# Side-chain replacements in a nanobody against a Providencia fimbrial protein

The target was a fimbrial protein from Providencia, possibly a single domain of it. The site lay on a group of its strands, with adjoining loops and helical residues. All structures and outcomes described here were predicted by computation, and none was measured.

Target sequence: TPAVNITASNGGSVNFGTISPKQMNAGEVVSRTFNLGMSVPQDCETGLNISVRFEPNNNTVLGGKYIDMGNGLQTLLTRNSTDISYDEDYNIGEVMPQSPINVPFTATLSKIAGSTIASGPFSKTVRVVVSY

Starting nanobody sequence: QVQLVESGGALVQPGGSLRLSCAASGFTDPIPLMRWYRQAPGKEREWVAGMLFPRNLPSYEDSVKGRFTISRDDARNTVYLQMNSLKPEDTAVYYCNVADFEDYWGQGTQVTVSS

In silico complex, binder last:
Amino acid sequence: TPAVNITASNGGSVNFGTISPKQMNAGEVVSRTFNLGMSVPQDCETGLNISVRFEPNNNTVLGGKYIDMGNGLQTLLTRNSTDISYDEDYNIGEVMPQSPINVPFTATLSKIAGSTIASGPFSKTVRVVVSY
Amino acid sequence: QVQLVESGGALVQPGGSLRLSCAASGFTDPIPLMRWYRQAPGKEREWVAGMLFPRNLPSYEDSVKGRFTISRDDARNTVYLQMNSLKPEDTAVYYCNVADFEDYWGQGTQVTVSS
Repeated sequence: TPAVNITASNGGSVNFGTISPKQMNAGEVVSRTFNLGMSVPQDCETGLNISVRFEPNNNTVLGGKYIDMGNGLQTLLTRNSTDISYDEDYNIGEVMPQSPINVPFTATLSKIAGSTIASGPFSKTVRVVVSY
Repeated sequence: QVQLVESGGALVQPGGSLRLSCAASGFTDPIPLMRWYRQAPGKEREWVAGMLFPRNLPSYEDSVKGRFTISRDDARNTVYLQMNSLKPEDTAVYYCNVADFEDYWGQGTQVTVSS
């Protein structure tokens, strides 16, 4: 029986906007914060202790925590100033019935060390898995 | 309500120094990234420097490296831009930016370097 509903801001998309390859080659980074909303069904009598895990799908992972986005770019996820490693569980805490929460995460886009940033679109998808 | 307030812009002679500050308020979560941009008359806004808060990591555009230093006040959501060895080409309106759920911008502060 599913007991937890997960929603993500912007329909699950993080949009970094238009980037400048020249400025990112020089060291500019771009960040975007998004929420994961979590709720427990009303008919549960107790809260659930929830953990989340980000899974990289078939994307290349650099150093366990960066997604290789192509074009010389990488993304890092953070929560509470802590780097998120892929395929690792992170405890969110207890979510009570009638008390949904929003958990903010930040995605930071940066240059892969030693690369040159190329023009063109980039898009990668990761999976969010909930356990309780 | 989110606000970014820049201050410290002034008229200085070439070779002079100036310190800009940007105070952020109204944010409910820790700010992940604060940046400085500048825009000279008739030109596109360009990135100058940034501070990635989780890592306390500064970054700089090539033309300002070694002359400008970005720093933060750990007790406040405030960043500073120390600008040394100023040149006429540094003349611009300097804007503070926070990159969070979206980009937030201040109103800008005018820096003029005049010989």

Residues were numbered sequentially along each chain, without an antibody numbering scheme. In the starting model, the binder's CDR1 lay against target residues 29 to 31, CDR3 met residues 31 to 35, and CDR2 reached Ser81 and Asp83. Framework residues contacted the target around Gln23 and Glu28. Each mutant was made from the running best and compared with it.

## CDR1 and the target strand around Ser31

Against the starting design, the double mutant Pro32Ser and Leu33Gln was predicted to be better. Binder Pro32 had rested on target Thr106, whereas serine hydrogen-bonded to the side chain and backbone of target Ser31. Glutamine kept much of the packing of binder Leu33 and added hydrogen bonds to the backbone of target Val29 and Ser31. Polar groups probably suited this accessible strand backbone, although neither replacement could be credited alone. Both were carried forward as the running best.

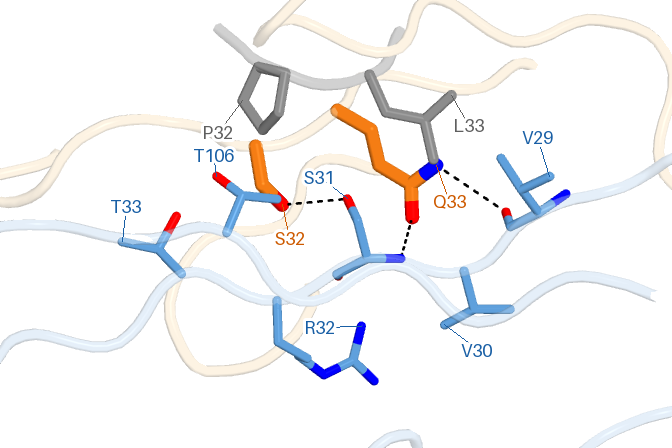
Pro32Ser and Leu33Gln near target Val29 to Thr33 and Thr106, with old side chains gray, new ones orange and target residues blue. Dashes in these pictures mark polar contacts in a single prediction; the text goes by what most predictions agree on, which may be fewer bonds.

## Contacts from CDR2 and CDR3

With Ser59Tyr swapped in, the nanobody was expected to bind much like the running best. Serine had only grazed target Gly27, while tyrosine lay against target Glu28 and Val29 and hydrogen-bonded to the Val29 backbone. Contacts elsewhere were both gained and lost, and the added ones brought no net benefit. Serine was kept.

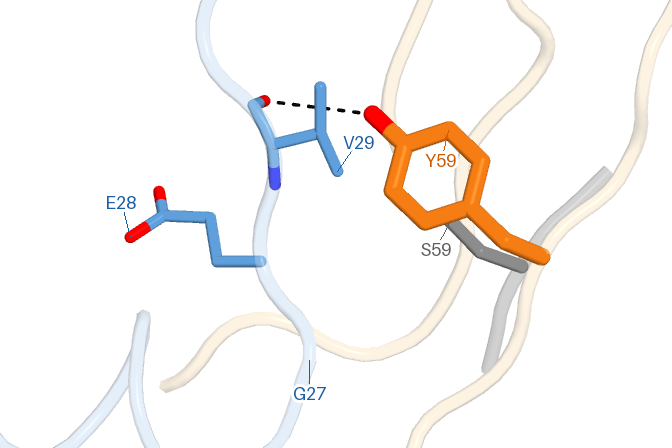
Ser59Tyr beside target Gly27, Glu28 and Val29.

Predicted binding dropped sharply with Asp103Tyr. The binder's aspartate had formed a salt bridge with target Arg32, and the mutant could not be placed on the target with confidence. A bulky neutral ring was presumably a poor substitute for a carboxylate facing that positive charge.

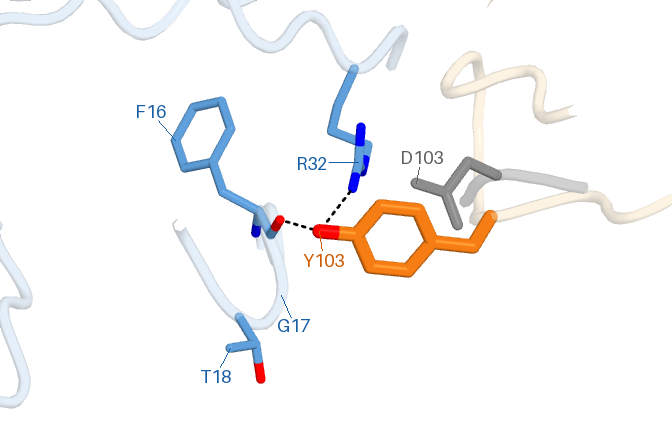
Asp103Tyr with target Arg32 and Phe16 to Thr18.

When Leu52Gly was modeled, the complex was strongly destabilized. The binder's leucine had packed against target Thr108, and no reliable binding arrangement emerged without it. Glycine removed that nonpolar surface and may also have loosened CDR2.

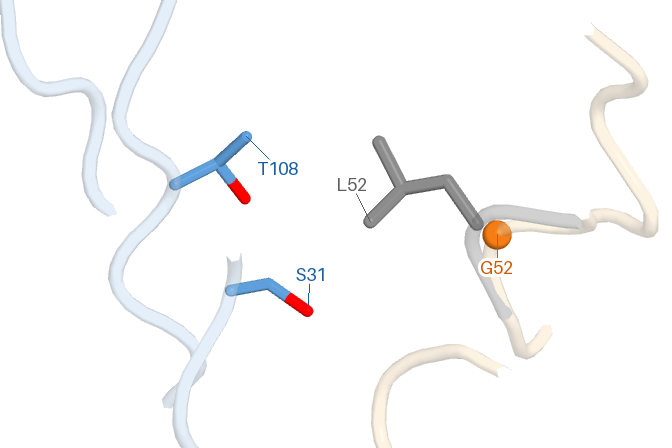
Leu52Gly, laid onto the earlier design's pose, near target Ser31 and Thr108.

The Phe101His mutant was predicted to be equivalent to the running best. Phenylalanine had rested on target Thr33, whereas histidine only brushed target Arg32 and Thr33. The phenyl ring's packing therefore seemed to contribute little. The replacement was not adopted.

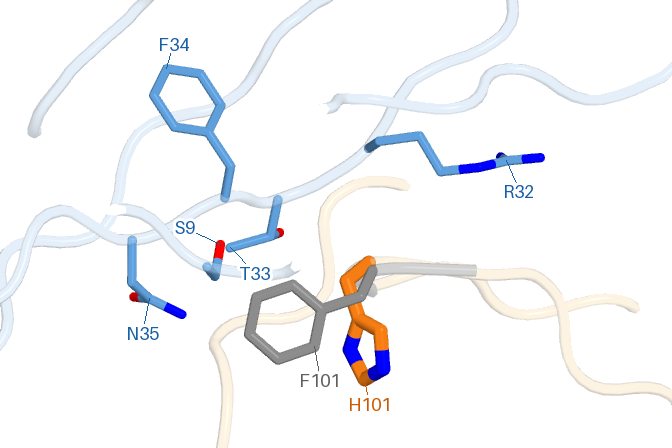
Phe101His near target Ser9 and Arg32 to Asn35.

## The region around target Gly27 to Ser31

Swapping in Gln33Arg and Ser59Thr together gave a much weaker predicted binder. Its position on the target was uncertain. Binder Gln33 had hydrogen-bonded to the target backbone, while Ser59 had made almost no contact. A longer, charged arginine at 33 was thus the likelier cause, although the pair was not separated.

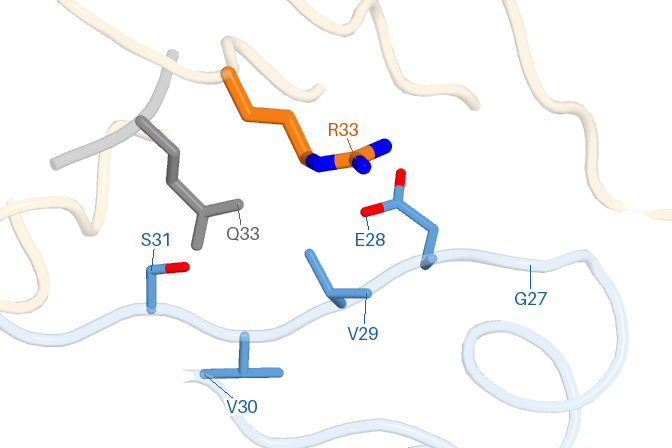
Gln33Arg beside target Gly27 to Ser31.

Given Ser32Gly and Arg35Ala, computed binding fell steeply. No dependable model of the complex resulted. The replacements removed both the hydroxyl that binder Ser32 offered to target Ser31 and the salt bridge from binder Arg35 to target Glu28. Either loss could have been responsible.

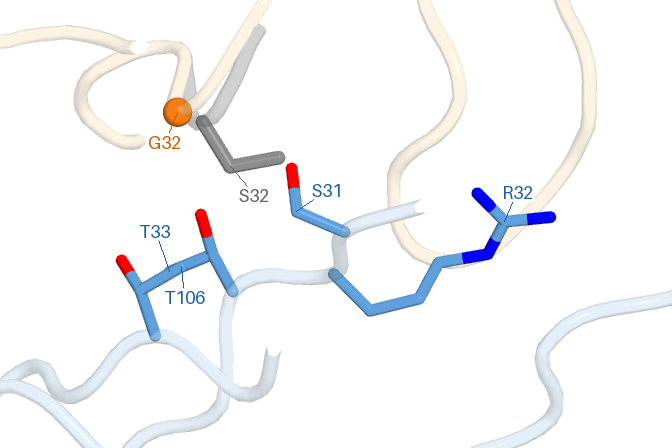
Ser32Gly, laid onto the earlier design's pose, with target Ser31 to Thr33 and Thr106.

Modeling Arg35Val alone greatly destabilized the complex. This mutant also lacked a credible placement. Binder Arg35 had sat near the like charge of target Arg32, but its salt bridge to target Glu28 apparently outweighed any repulsion. A short, neutral valine could not supply that pairing.

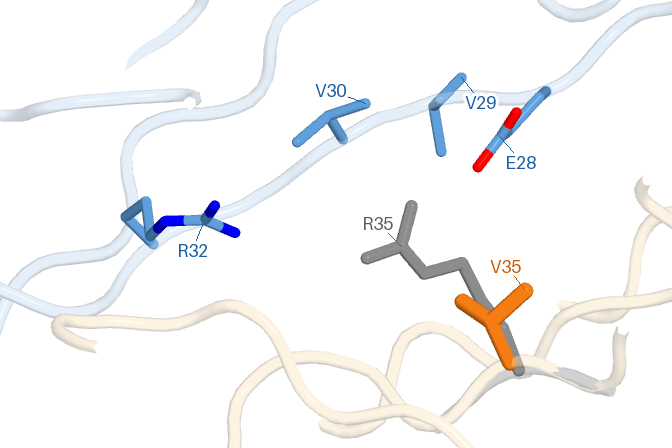
Arg35Val, laid onto the earlier design's pose, near target Glu28, Val29, Val30 and Arg32.

## The strand from target Ser31 to Asn35

Compared with the running best, Asp100Ser was predicted to be about the same. Both binder residues made a backbone-to-backbone hydrogen bond with target Thr33, while a few contacts shifted elsewhere. Because that bond used the main chain, the negative charge appeared dispensable. Aspartate nevertheless stayed.

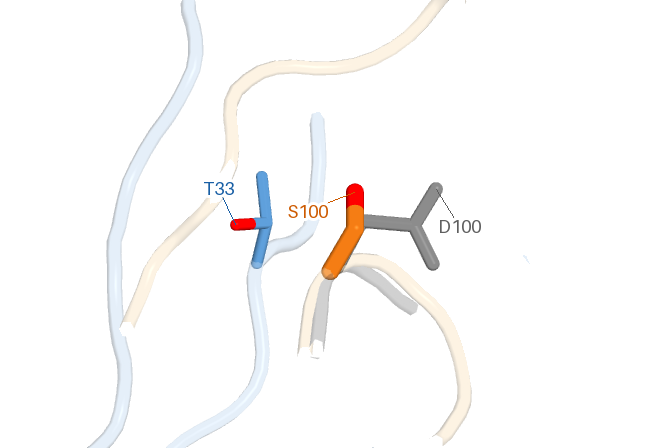
Asp100Ser beside target Thr33.

With Ser32Phe, the nanobody ended up a far weaker binder in the prediction. Phenylalanine packed against target Ser31 and Thr106 but made none of the serine's hydrogen bonds. Binder Gln33 also lost its packing, and binder Pro30 lost its backbone hydrogen bond to target Thr33. The large ring probably pushed CDR1 away from the strand.

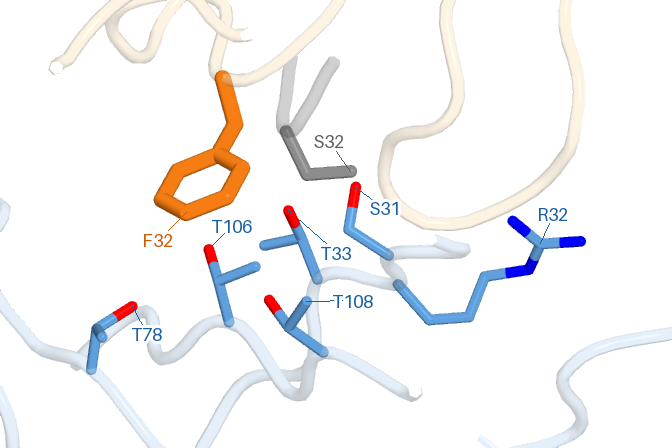
Ser32Phe among target Ser31 to Thr33, Thr78, Thr106 and Thr108.

Expected binding declined heavily with Asp29Phe and Phe101Tyr. Binder Asp29 had hydrogen-bonded to target Asn35, whereas phenylalanine found no lasting contact. Tyrosine at 101 kept the packing on target Thr33 and bonded to Asn35 itself, but binder Pro30 and Ser32 both lost hydrogen bonds to the target. Disturbance of CDR1 was a plausible explanation, though it could not be assigned to one replacement.

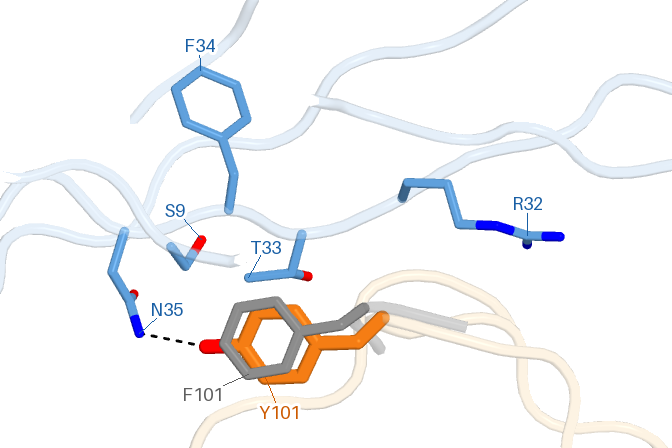
Phe101Tyr near target Ser9 and Arg32 to Asn35.

## The target's Val29 to Ser31 backbone and its Asp83 and Thr108 surfaces

When Gln33Leu and Arg55Tyr were modeled together, the complex was destabilized. Leucine packed on target Val29 and Val30 without the glutamine's hydrogen bonds, and binder Ser32 lost bonds to target Ser31. Tyrosine at 55 exchanged a salt bridge with target Asp83 for a hydrogen bond and packing. Both replacements gave up polar interactions, so their shares of the loss remained unknown.

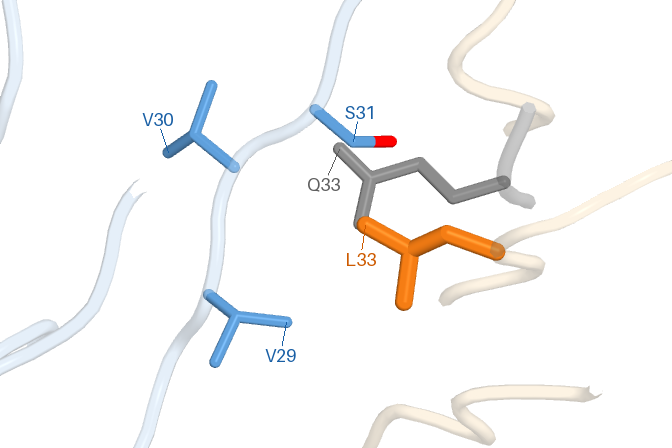
Gln33Leu against target Val29, Val30 and Ser31.

The Gln33Asn mutant was predicted to be far worse than the running best. No trustworthy bound arrangement was found. Asparagine kept the amide but was one methylene shorter, which suggested that the binder needed glutamine's reach to bond with the backbone of target Val29 and Ser31.

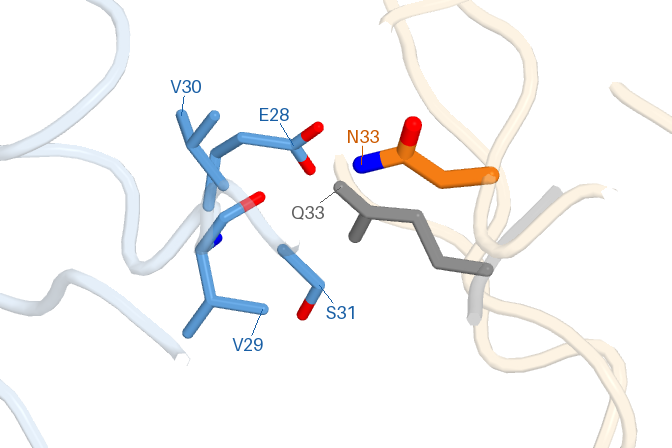
Gln33Asn beside target Glu28 to Ser31.

Swapping in Leu52Pro left a much weaker modeled binder. Proline touched target Val29 instead of Thr108, binder Ser32 lost a hydrogen bond to target Ser31, and binder Tyr37 no longer packed on target Glu28. Like glycine, proline lacked leucine's reach and may have altered the shape of CDR2.

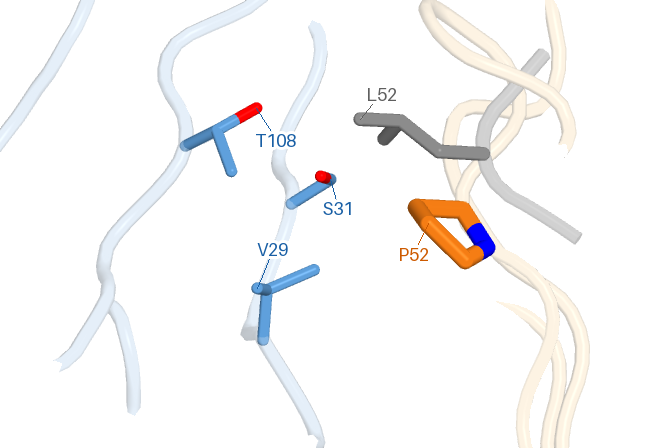
Leu52Pro near target Val29, Ser31 and Thr108.

## CDR3 at target Thr33

With Phe101Leu, predicted binding rose. Leucine packed on target Thr33 as phenylalanine had, and binder Trp47 regained a backbone hydrogen bond to target Gln23. That bond had also appeared in mutants that did not improve, so the contacts did not explain the gain. A smaller aliphatic side chain may simply have fitted more easily. This mutant became the running best.

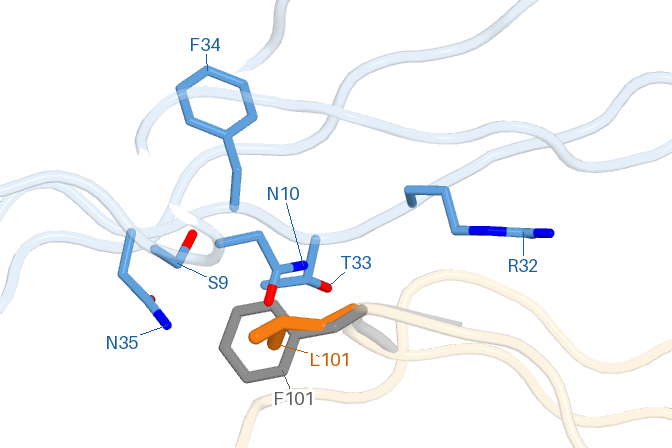
Phe101Leu near target Ser9, Asn10 and Arg32 to Asn35.

Modeled together, Arg55Thr and Leu101Tyr severely destabilized the complex. The binder's placement became uncertain. Threonine could not reproduce the salt bridge to target Asp83, and tyrosine returned a large ring to the position facing target Thr33. Each position had now been changed in two unfavorable pairs, but neither Arg55 nor tyrosine at 101 had been examined alone.

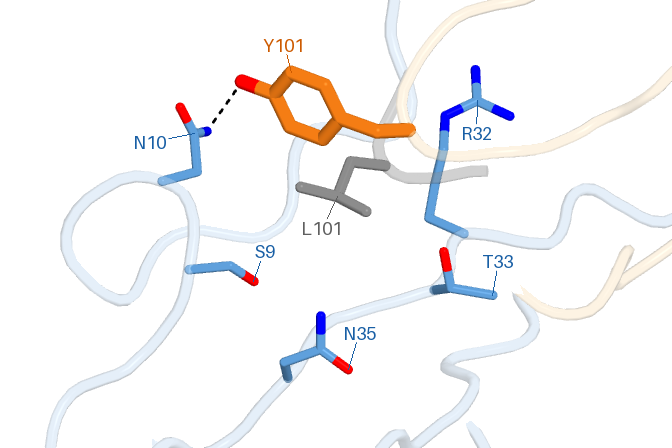
Leu101Tyr near target Ser9, Asn10, Arg32, Thr33 and Asn35.

Against the running best, Asp100Arg was predicted to be far worse. Binder Asp100 had paired its backbone with target Thr33, but the mutant yielded no convincing complex. Since serine had been tolerated, the loss probably came from arginine's bulk or its positive charge near target Arg32.

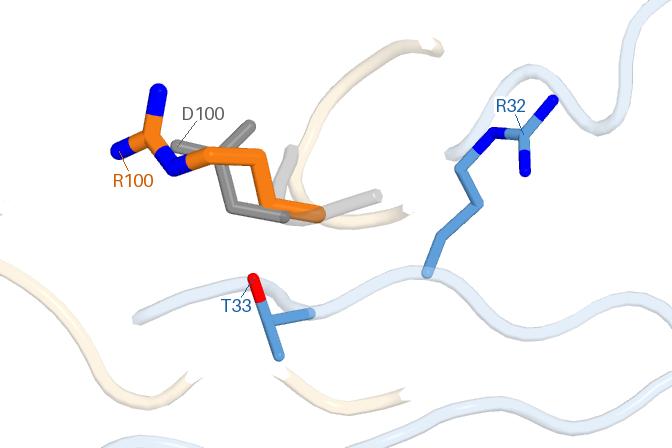
Asp100Arg beside target Arg32 and Thr33.

## What the target favored

The overall best design carried Pro32Ser, Leu33Gln and Phe101Leu. It was predicted to be far better than the start, and its interface was modeled with confidence.

Final nanobody sequence: QVQLVESGGALVQPGGSLRLSCAASGFTDPISQMRWYRQAPGKEREWVAGMLFPRNLPSYEDSVKGRFTISRDDARNTVYLQMNSLKPEDTAVYYCNVADLEDYWGQGTQVTVSS

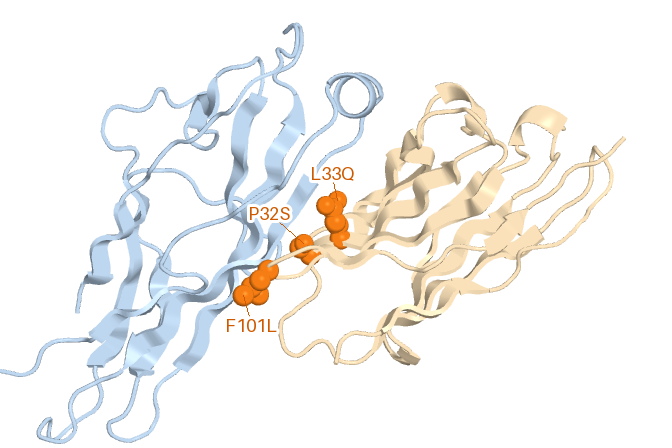
The whole final complex, with the target pale blue, the binder pale orange and the side chains that differ from the start as orange spheres.

The predictions favored a binder that hydrogen-bonded along the target strand from Val29 to Thr33, using a small hydroxyl side chain at binder position 32 and a full-length glutamine at 33. They also favored complementary charges, with binder Arg35 facing target Glu28 and binder Asp103 facing target Arg32. Support for binder Arg55 at target Asp83, and binder Asp29 at target Asn35, came only from double mutants.

Leucine was the preferred residue tried at binder positions 52 and 101, against target Thr108 and Thr33 respectively. Position 100 accepted aspartate or serine, and tyrosine at 59 added contacts without benefit. The predictions argued against bulky rings at binder positions 32 and 103, a shortened amide at 33, loss of the positive charge at 35, glycine or proline at 52, and arginine at 100.